# Tuning a minibinder against a bacterial immunity protein

The starting design is a 76-residue minibinder that rests two helices against immunity protein 8 of a polymorphic toxin system from Betaproteobacteria. Every structure and binding effect here comes from computation, not experiment.

Target sequence: MKAKVKSFDLGGTVGVFEYVPEDQDCFCLWMTFVIGSVVSDGGDYFRLMICTPGWLKNNLAYMSWGRHMLIVNDGYKPQSIIDYVGEFLASLDEKDWPALAAKISRVMEWEFEDYKN

Starting binder: MARRKRLKLTASKGFEVFMALKRELRRAGVDPKTARAIHVAVRELAQGEEVDYDAVVEALREHGIDFEEIVREVQQ

Predicted structure:
Amino acid sequence: MKAKVKSFDLGGTVGVFEYVPEDQDCFCLWMTFVIGSVVSDGGDYFRLMICTPGWLKNNLAYMSWGRHMLIVNDGYKPQSIIDYVGEFLASLDEKDWPALAAKISRVMEWEFEDYKN
Amino acid sequence: MARRKRLKLTASKGFEVFMALKRELRRAGVDPKTARAIHVAVRELAQGEEVDYDAVVEALREHGIDFEEIVREVQQ
Repeated sequence: MKAKVKSFDLGGTVGVFEYVPEDQDCFCLWMTFVIGSVVSDGGDYFRLMICTPGWLKNNLAYMSWGRHMLIVNDGYKPQSIIDYVGEFLASLDEKDWPALAAKISRVMEWEFEDYKN
Repeated sequence: MARRKRLKLTASKGFEVFMALKRELRRAGVDPKTARAIHVAVRELAQGEEVDYDAVVEALREHGIDFEEIVREVQQ
């Protein structure tokens, strides 16, 4: 089973390709994706925190877990971010959706991450 | 049959509704299997699937959860 990005957004009134960070070296934002099987409509919600090293240095505690984040080191490049997620999904092939989504949840916050079967 | 209510949200608003709903179901003590079933129905609504909206609202009301308030707050 292969996964595909179905949609993505930043959650505000500004589009993914319209957003311009005030400081290209210091930002952190959430990008939310619908990701599902290539053969189905829709999918599950996944969320990715996109941060620069500058933002992390100024805003994190002495120690923080680096879960569900993509560190970007050369400004806000939304097409590159989307392509990178797509490349990651292309590297996956699992027997069913729960197995596939569990691997995606290694890097992105999955809507069902806390649920037990 | 006039089950015309479709609730199509952006991915981020759908996720916010999901997370708010998760908190409310946990607070209400709803068992995990029932909570997962409700979340699947809500996700289908949020992605524009034709689901019985009134049944979802009523099921959540039976657990003391105001689904319409959750959606309204996310969309502000």

On binder helix 1, A11 and S12 hydrogen-bond to target D9, while F15 lies across target T32, Y45, R47, E109 and E111. Binder F18, K22, R36 and H39 gather around the target's E111–Y115 loop. Further along helix 2, R43 and Q47 meet target G43–Y45.

Each candidate mutates the baseline, meaning the best design so far. All mutations are in the binder.

## G14M and H39Y

Bearing G14M and H39Y, the binder is predicted to bind with about unchanged strength. M14 packs on target Y45, which glycine only grazes. Y39 stays against target F112 and Y115 but moves its hydrogen bond from Y115 to E111. The added bulk appears tolerated without paying off.

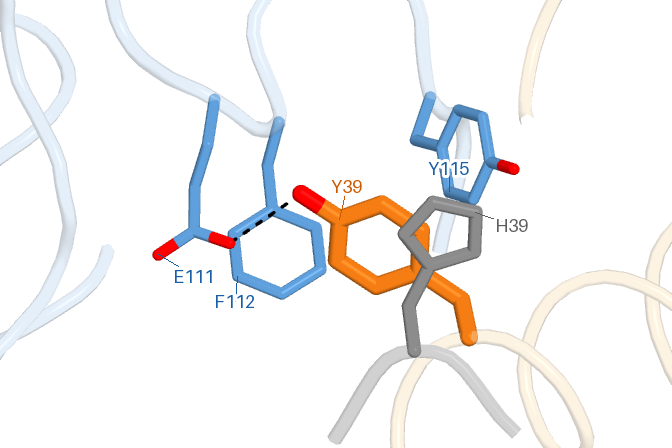
Binder H39Y beside target E111, F112 and Y115, with the old side chain gray, the new one orange and the target's residues blue. Dashes in these pictures mark polar contacts in a single prediction; the text counts only contacts that most of the models share.

## S12I and F15W

For the binder carrying S12I and F15W, predicted association is disfavored relative to the baseline. No reliable pose emerges. Isoleucine lacks the hydroxyl that serine offers target D9, and tryptophan may crowd the F15 site. Either could be responsible.

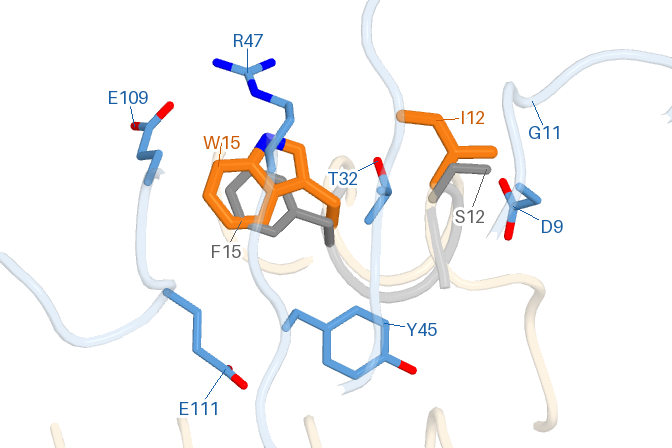
S12I and F15W near target D9, T32, Y45 and E111.

## G14R and K22E

In silico, the G14R/K22E variant's affinity declines. Its placement is uncertain, but K22E puts an acid where lysine forms a salt bridge with target D114, so repulsion is plausible. The arginine replacing G14, near target Y45, could also contribute.

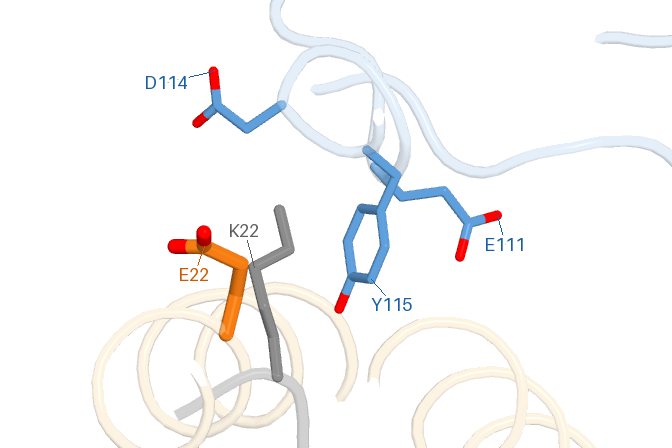
K22E with target E111, D114 and Y115.

## S12N and F18W

With S12N and F18W, the binder is expected to bind less strongly, and the model cannot settle on a pose. Asparagine may not reproduce serine's short hydrogen bonds to target D9 and G11. Alternatively, tryptophan may be too large where F18 meets target E111, F112 and Y115.

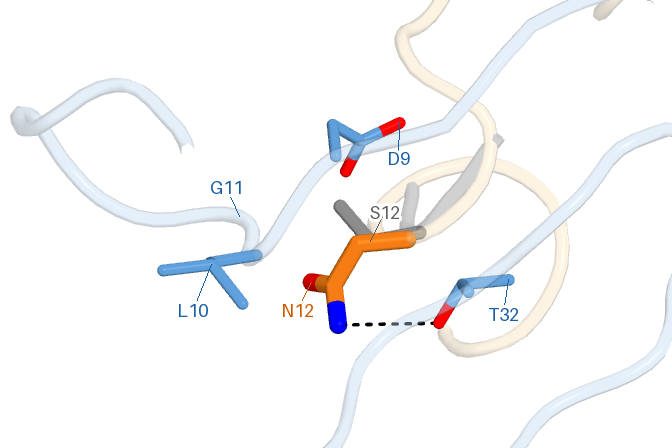
S12N beside target D9, L10, G11 and T32.

## R26Y and A46G

For R26Y with A46G, computed association is on par with the baseline. Binder R26 only brushes target D114, and tyrosine finds no lasting partner. Position 46 skims target Y45 before and after. Both seem peripheral.

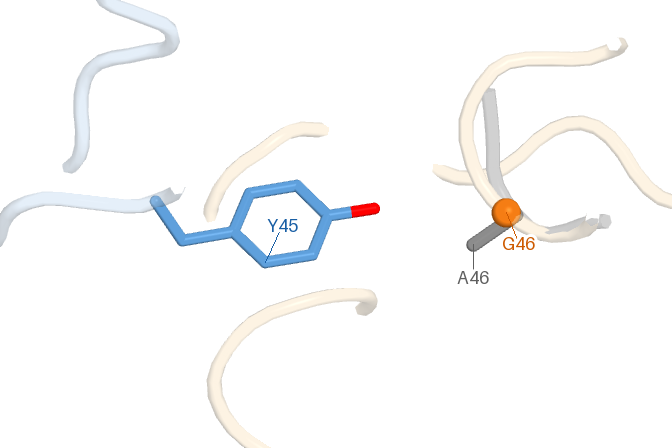
A46G next to target Y45.

## R43Y and Q47H

The R43Y/Q47H variant's modelled affinity roughly matches the baseline. Y43 gives up arginine's salt bridges to target D44 and E111, but hydrogen-bonds to D44 and the G43 backbone and packs on F112, perhaps compensating. H47 preserves glutamine's contacts with target G43 and Y45.

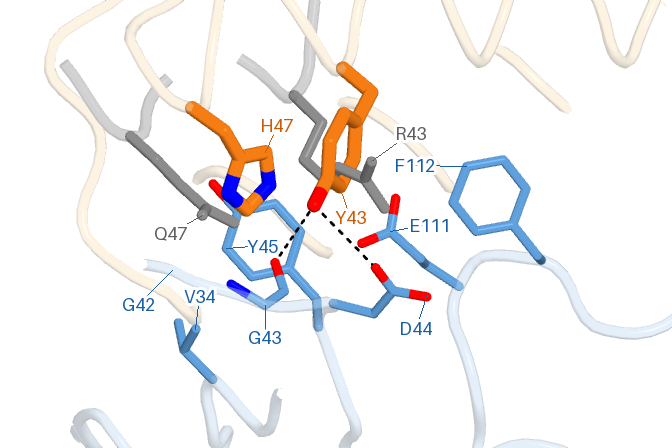
R43Y and Q47H around target G43, D44, Y45 and E111.

## R36S

Bearing R36S, the binder is predicted to hold the target about as strongly. Arginine packs on target F112, whereas serine hardly reaches F112 or Y115. A long side chain here appears dispensable.

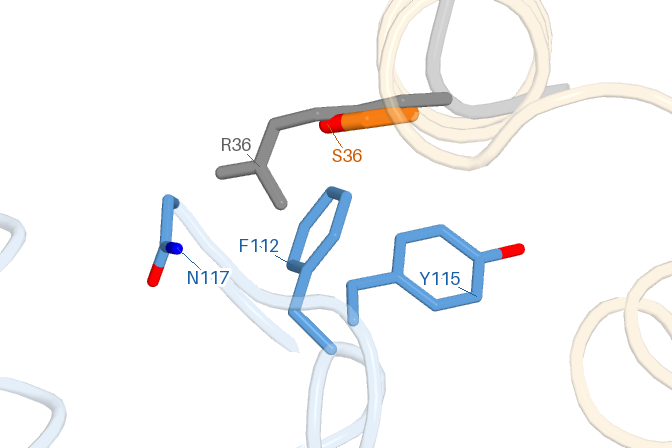
R36S facing target F112, Y115 and N117.

## R36M and H39N

With R36M and H39N, modelled association is level with the baseline. M36 packs on target F112 and now Y115. N39 loses histidine's packing on those rings but keeps the hydrogen bond to Y115, which may be the more useful contact.

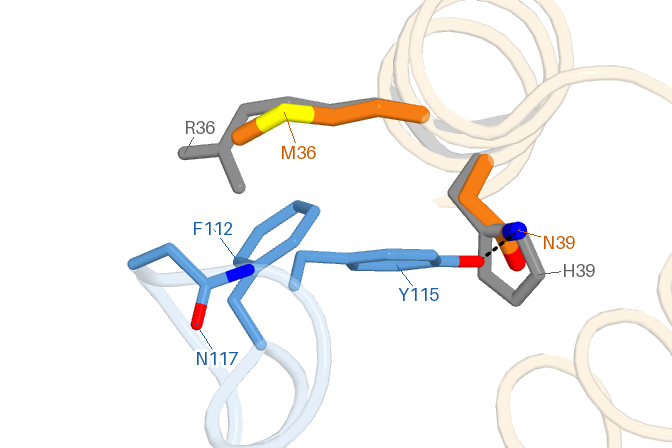
R36M and H39N beside target F112 and Y115.

## K22P and R43Y

In silico, affinity falls for K22P with R43Y, and no dependable pose results. Both mutations remove salt bridges to target acids. Since R43Y is tolerated alongside Q47H, the proline in helix 1 is the likelier cause.

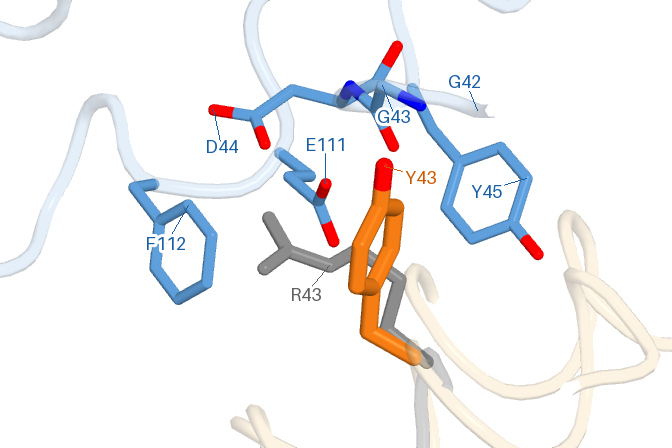
R43Y near target D44, Y45 and E111, with the variant laid onto the baseline's pose.

## A11R and G14Y

Carrying A11R and G14Y, the binder has essentially unchanged predicted strength. R11 forms a salt bridge with target D9, and Y14 packs on target Y45 and hydrogen-bonds to E111. However, binder A11's backbone bond and S12's bonds to D9 disappear, so gains and losses may cancel.

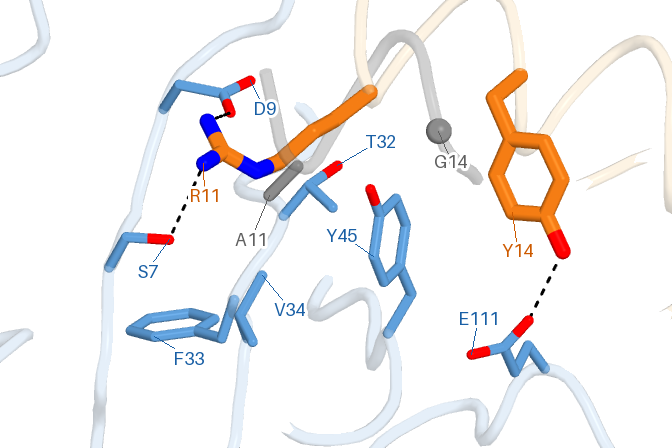
A11R and G14Y among target S7, D9, Y45 and E111.

## K13N and H39V

For K13N with H39V, computed association is less favorable than the baseline's, and the pose is unresolved. Binder K13 has no persistent target contact, so suspicion falls on valine. Unlike the tolerated tyrosine and asparagine, its side chain cannot hydrogen-bond to target E111 or Y115.

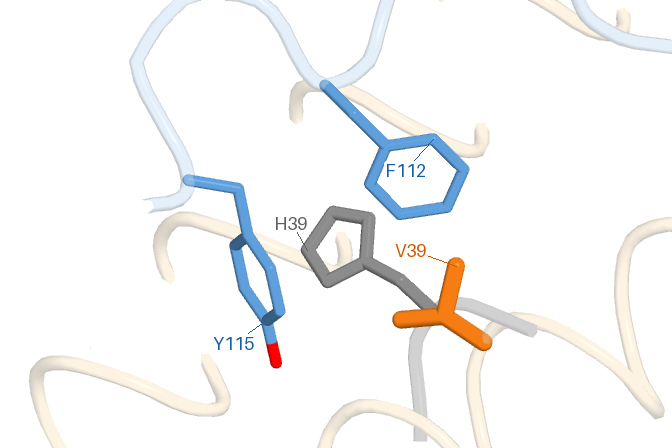
H39V beside target F112 and Y115.

## K22P

The K22P variant's predicted affinity drops, with no trustworthy pose. This mutation is therefore enough to hurt on its own. Proline forfeits lysine's salt bridge to target D114 and packing on Y115, and may also kink helix 1.

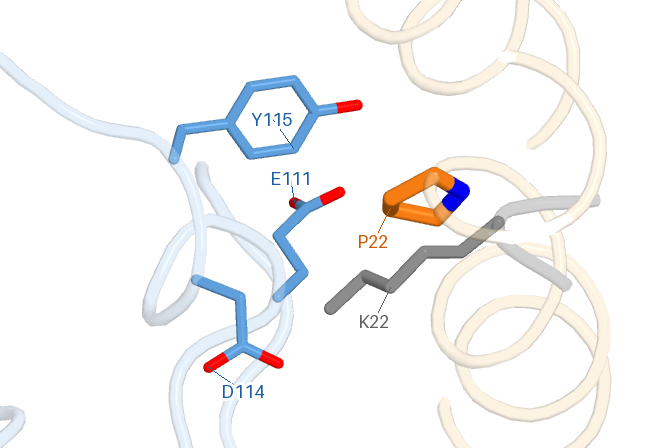
K22P with target E111, D114 and Y115.

## Q47R

Bearing Q47R, the binder is predicted to bind far more strongly, making this the new baseline. Arginine keeps the hydrogen bond to the target G43 backbone but loses packing on Y45. Elsewhere, binder S12 gains hydrogen bonds to target D9 and T32, and F15 reaches W110.

Those same gains accompany G14M/H39Y without benefit, so the contacts do not explain the jump. Extra positive charge near an acidic surface is one possibility.

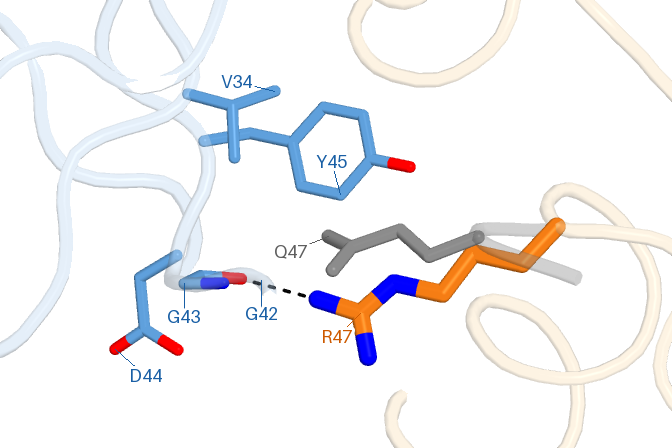
Q47R near target V34, G43, D44 and Y45.

## F15P

For the binder carrying F15P, predicted association is strongly disfavored against the Q47R baseline. Proline retains target T32 and Y45 but loses F46, R47 and E109–E111, while binder A11 lets go of target D9. A missing ring and a distorted helix probably both matter.

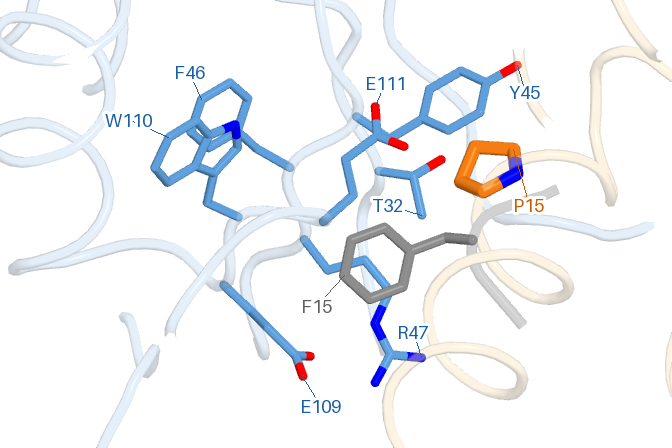
F15P amid target T32, Y45, R47 and E109–E111.

## A11H and R47T

In silico, the A11H/R47T variant's affinity decreases. H11 keeps the backbone bond to target D9 and adds contacts with S7, F8 and V34. T47, however, loses the bond to target G43 and touches nothing consistently. Given the effect of Q47R, removing that arginine is the likelier explanation.

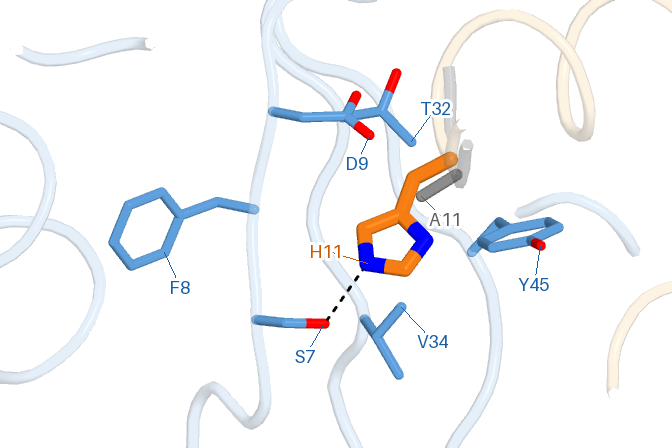
A11H beside target S7, F8, D9 and V34.

## P32W and V40I

With P32W and V40I, the binder is expected to bind more strongly, and both mutations join the baseline. The partners stay the same: target K116 for binder position 32 and target F112 for position 40. Larger hydrophobic side chains may fit more snugly, or losing proline may steady helix 2, but neither mutation is tested alone.

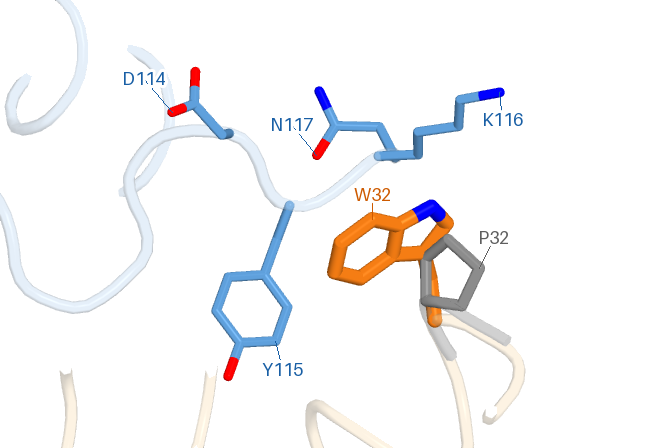
P32W by target D114, Y115, K116 and N117.

## F18I and R36K

For F18I with R36K, computed association is favored over the baseline, so both are carried forward. I18 keeps phenylalanine's packing on target Y45 but leaves E111. K36 touches target F112 and Y115 just as arginine does, and binder R43 gains a hydrogen bond to the target G43 backbone. Smaller side chains might let the helices settle better, though the contacts give no clear reason.

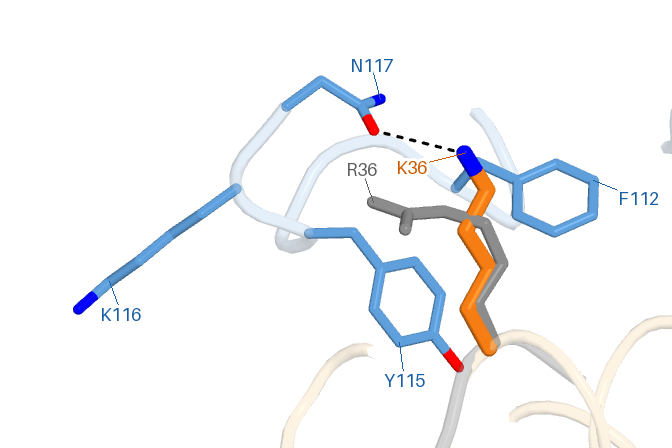
R36K beside target F112, Y115 and K116.

## F15K and R47D

The modelled affinity of F15K with R47D falls steeply, and no convincing pose is found. Lysine replaces the central aromatic ring. Aspartate reverses the charge of an arginine that now packs on target V34 and Y45 and bonds to G43, close to acidic D44. Either change could be costly.

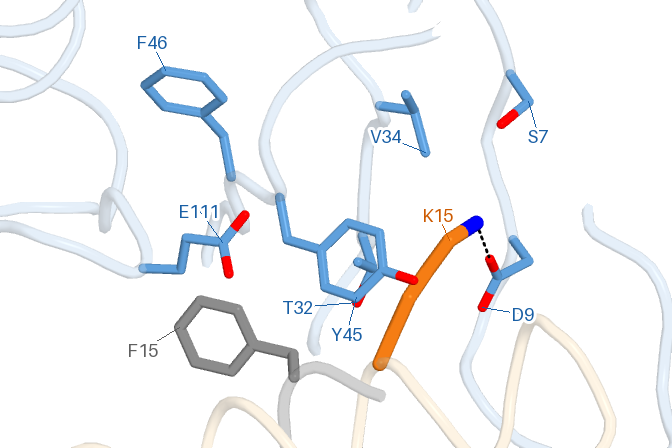
F15K among target T32, Y45, F46 and E111.

## H39V and A46R

Bearing H39V and A46R, the binder is predicted to bind much less strongly. V39 still packs on target F112 and Y115 but loses histidine's hydrogen bonds to E111 and Y115. R46 gains a salt bridge to target E111 and bonds to Y45 and the G43 backbone, while binder R43 loses its own bond to G43. Valine's second appearance in a weaker candidate points toward position 39, although competition between the arginines may contribute.

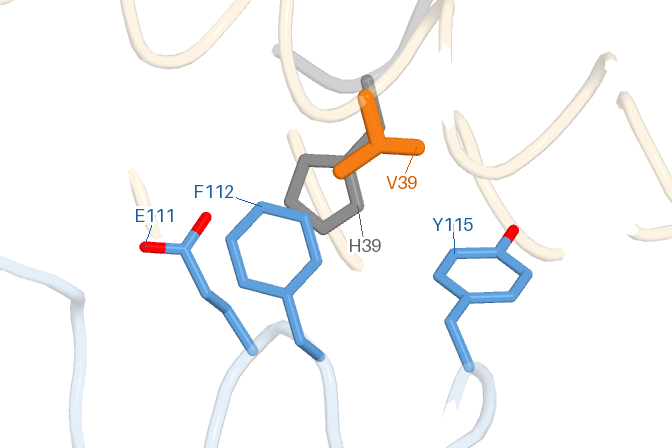
H39V with target E111, F112 and Y115.

## The resulting design

The best design combines F18I, P32W, R36K, V40I and Q47R. It is predicted to bind far more strongly than the start, with a confidently modelled interface.

Final binder: MARRKRLKLTASKGFEVIMALKRELRRAGVDWKTAKAIHIAVRELARGEEVDYDAVVEALREHGIDFEEIVREVQQ

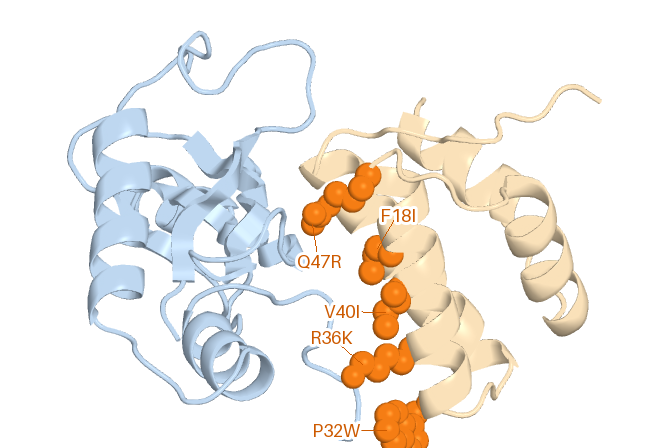
The final complex, with the target pale blue, the binder pale orange and the side chains that differ from the start as orange spheres.

## What this target wants

On binder helix 1, the predictions favor phenylalanine at 15, spanning target T32, Y45 and E111, with a small hydroxyl at 12 for target D9 and lysine at 22 for target D114.

On helix 2, they favor arginine at 47 beside target G43, the clearest single gain, and a hydrogen-bonding side chain at 39 for target E111 or Y115. Binder R43 pairs with target D44 and E111, though tyrosine is tolerated there alongside Q47H. Tryptophan at 32 with isoleucine at 40, and isoleucine at 18 with lysine at 36, are supported only as pairs.

The predictions argue against proline at binder positions 15 and 22. Less directly, they discourage acids at 22 or 47, threonine at 47, valine at 39, and tryptophan at 15 or 18. Extra contacts from binder positions 11, 14 and 46 bring no predicted gain in the combinations tried, so preserving the polar anchors looks more useful than simply touching more of the target.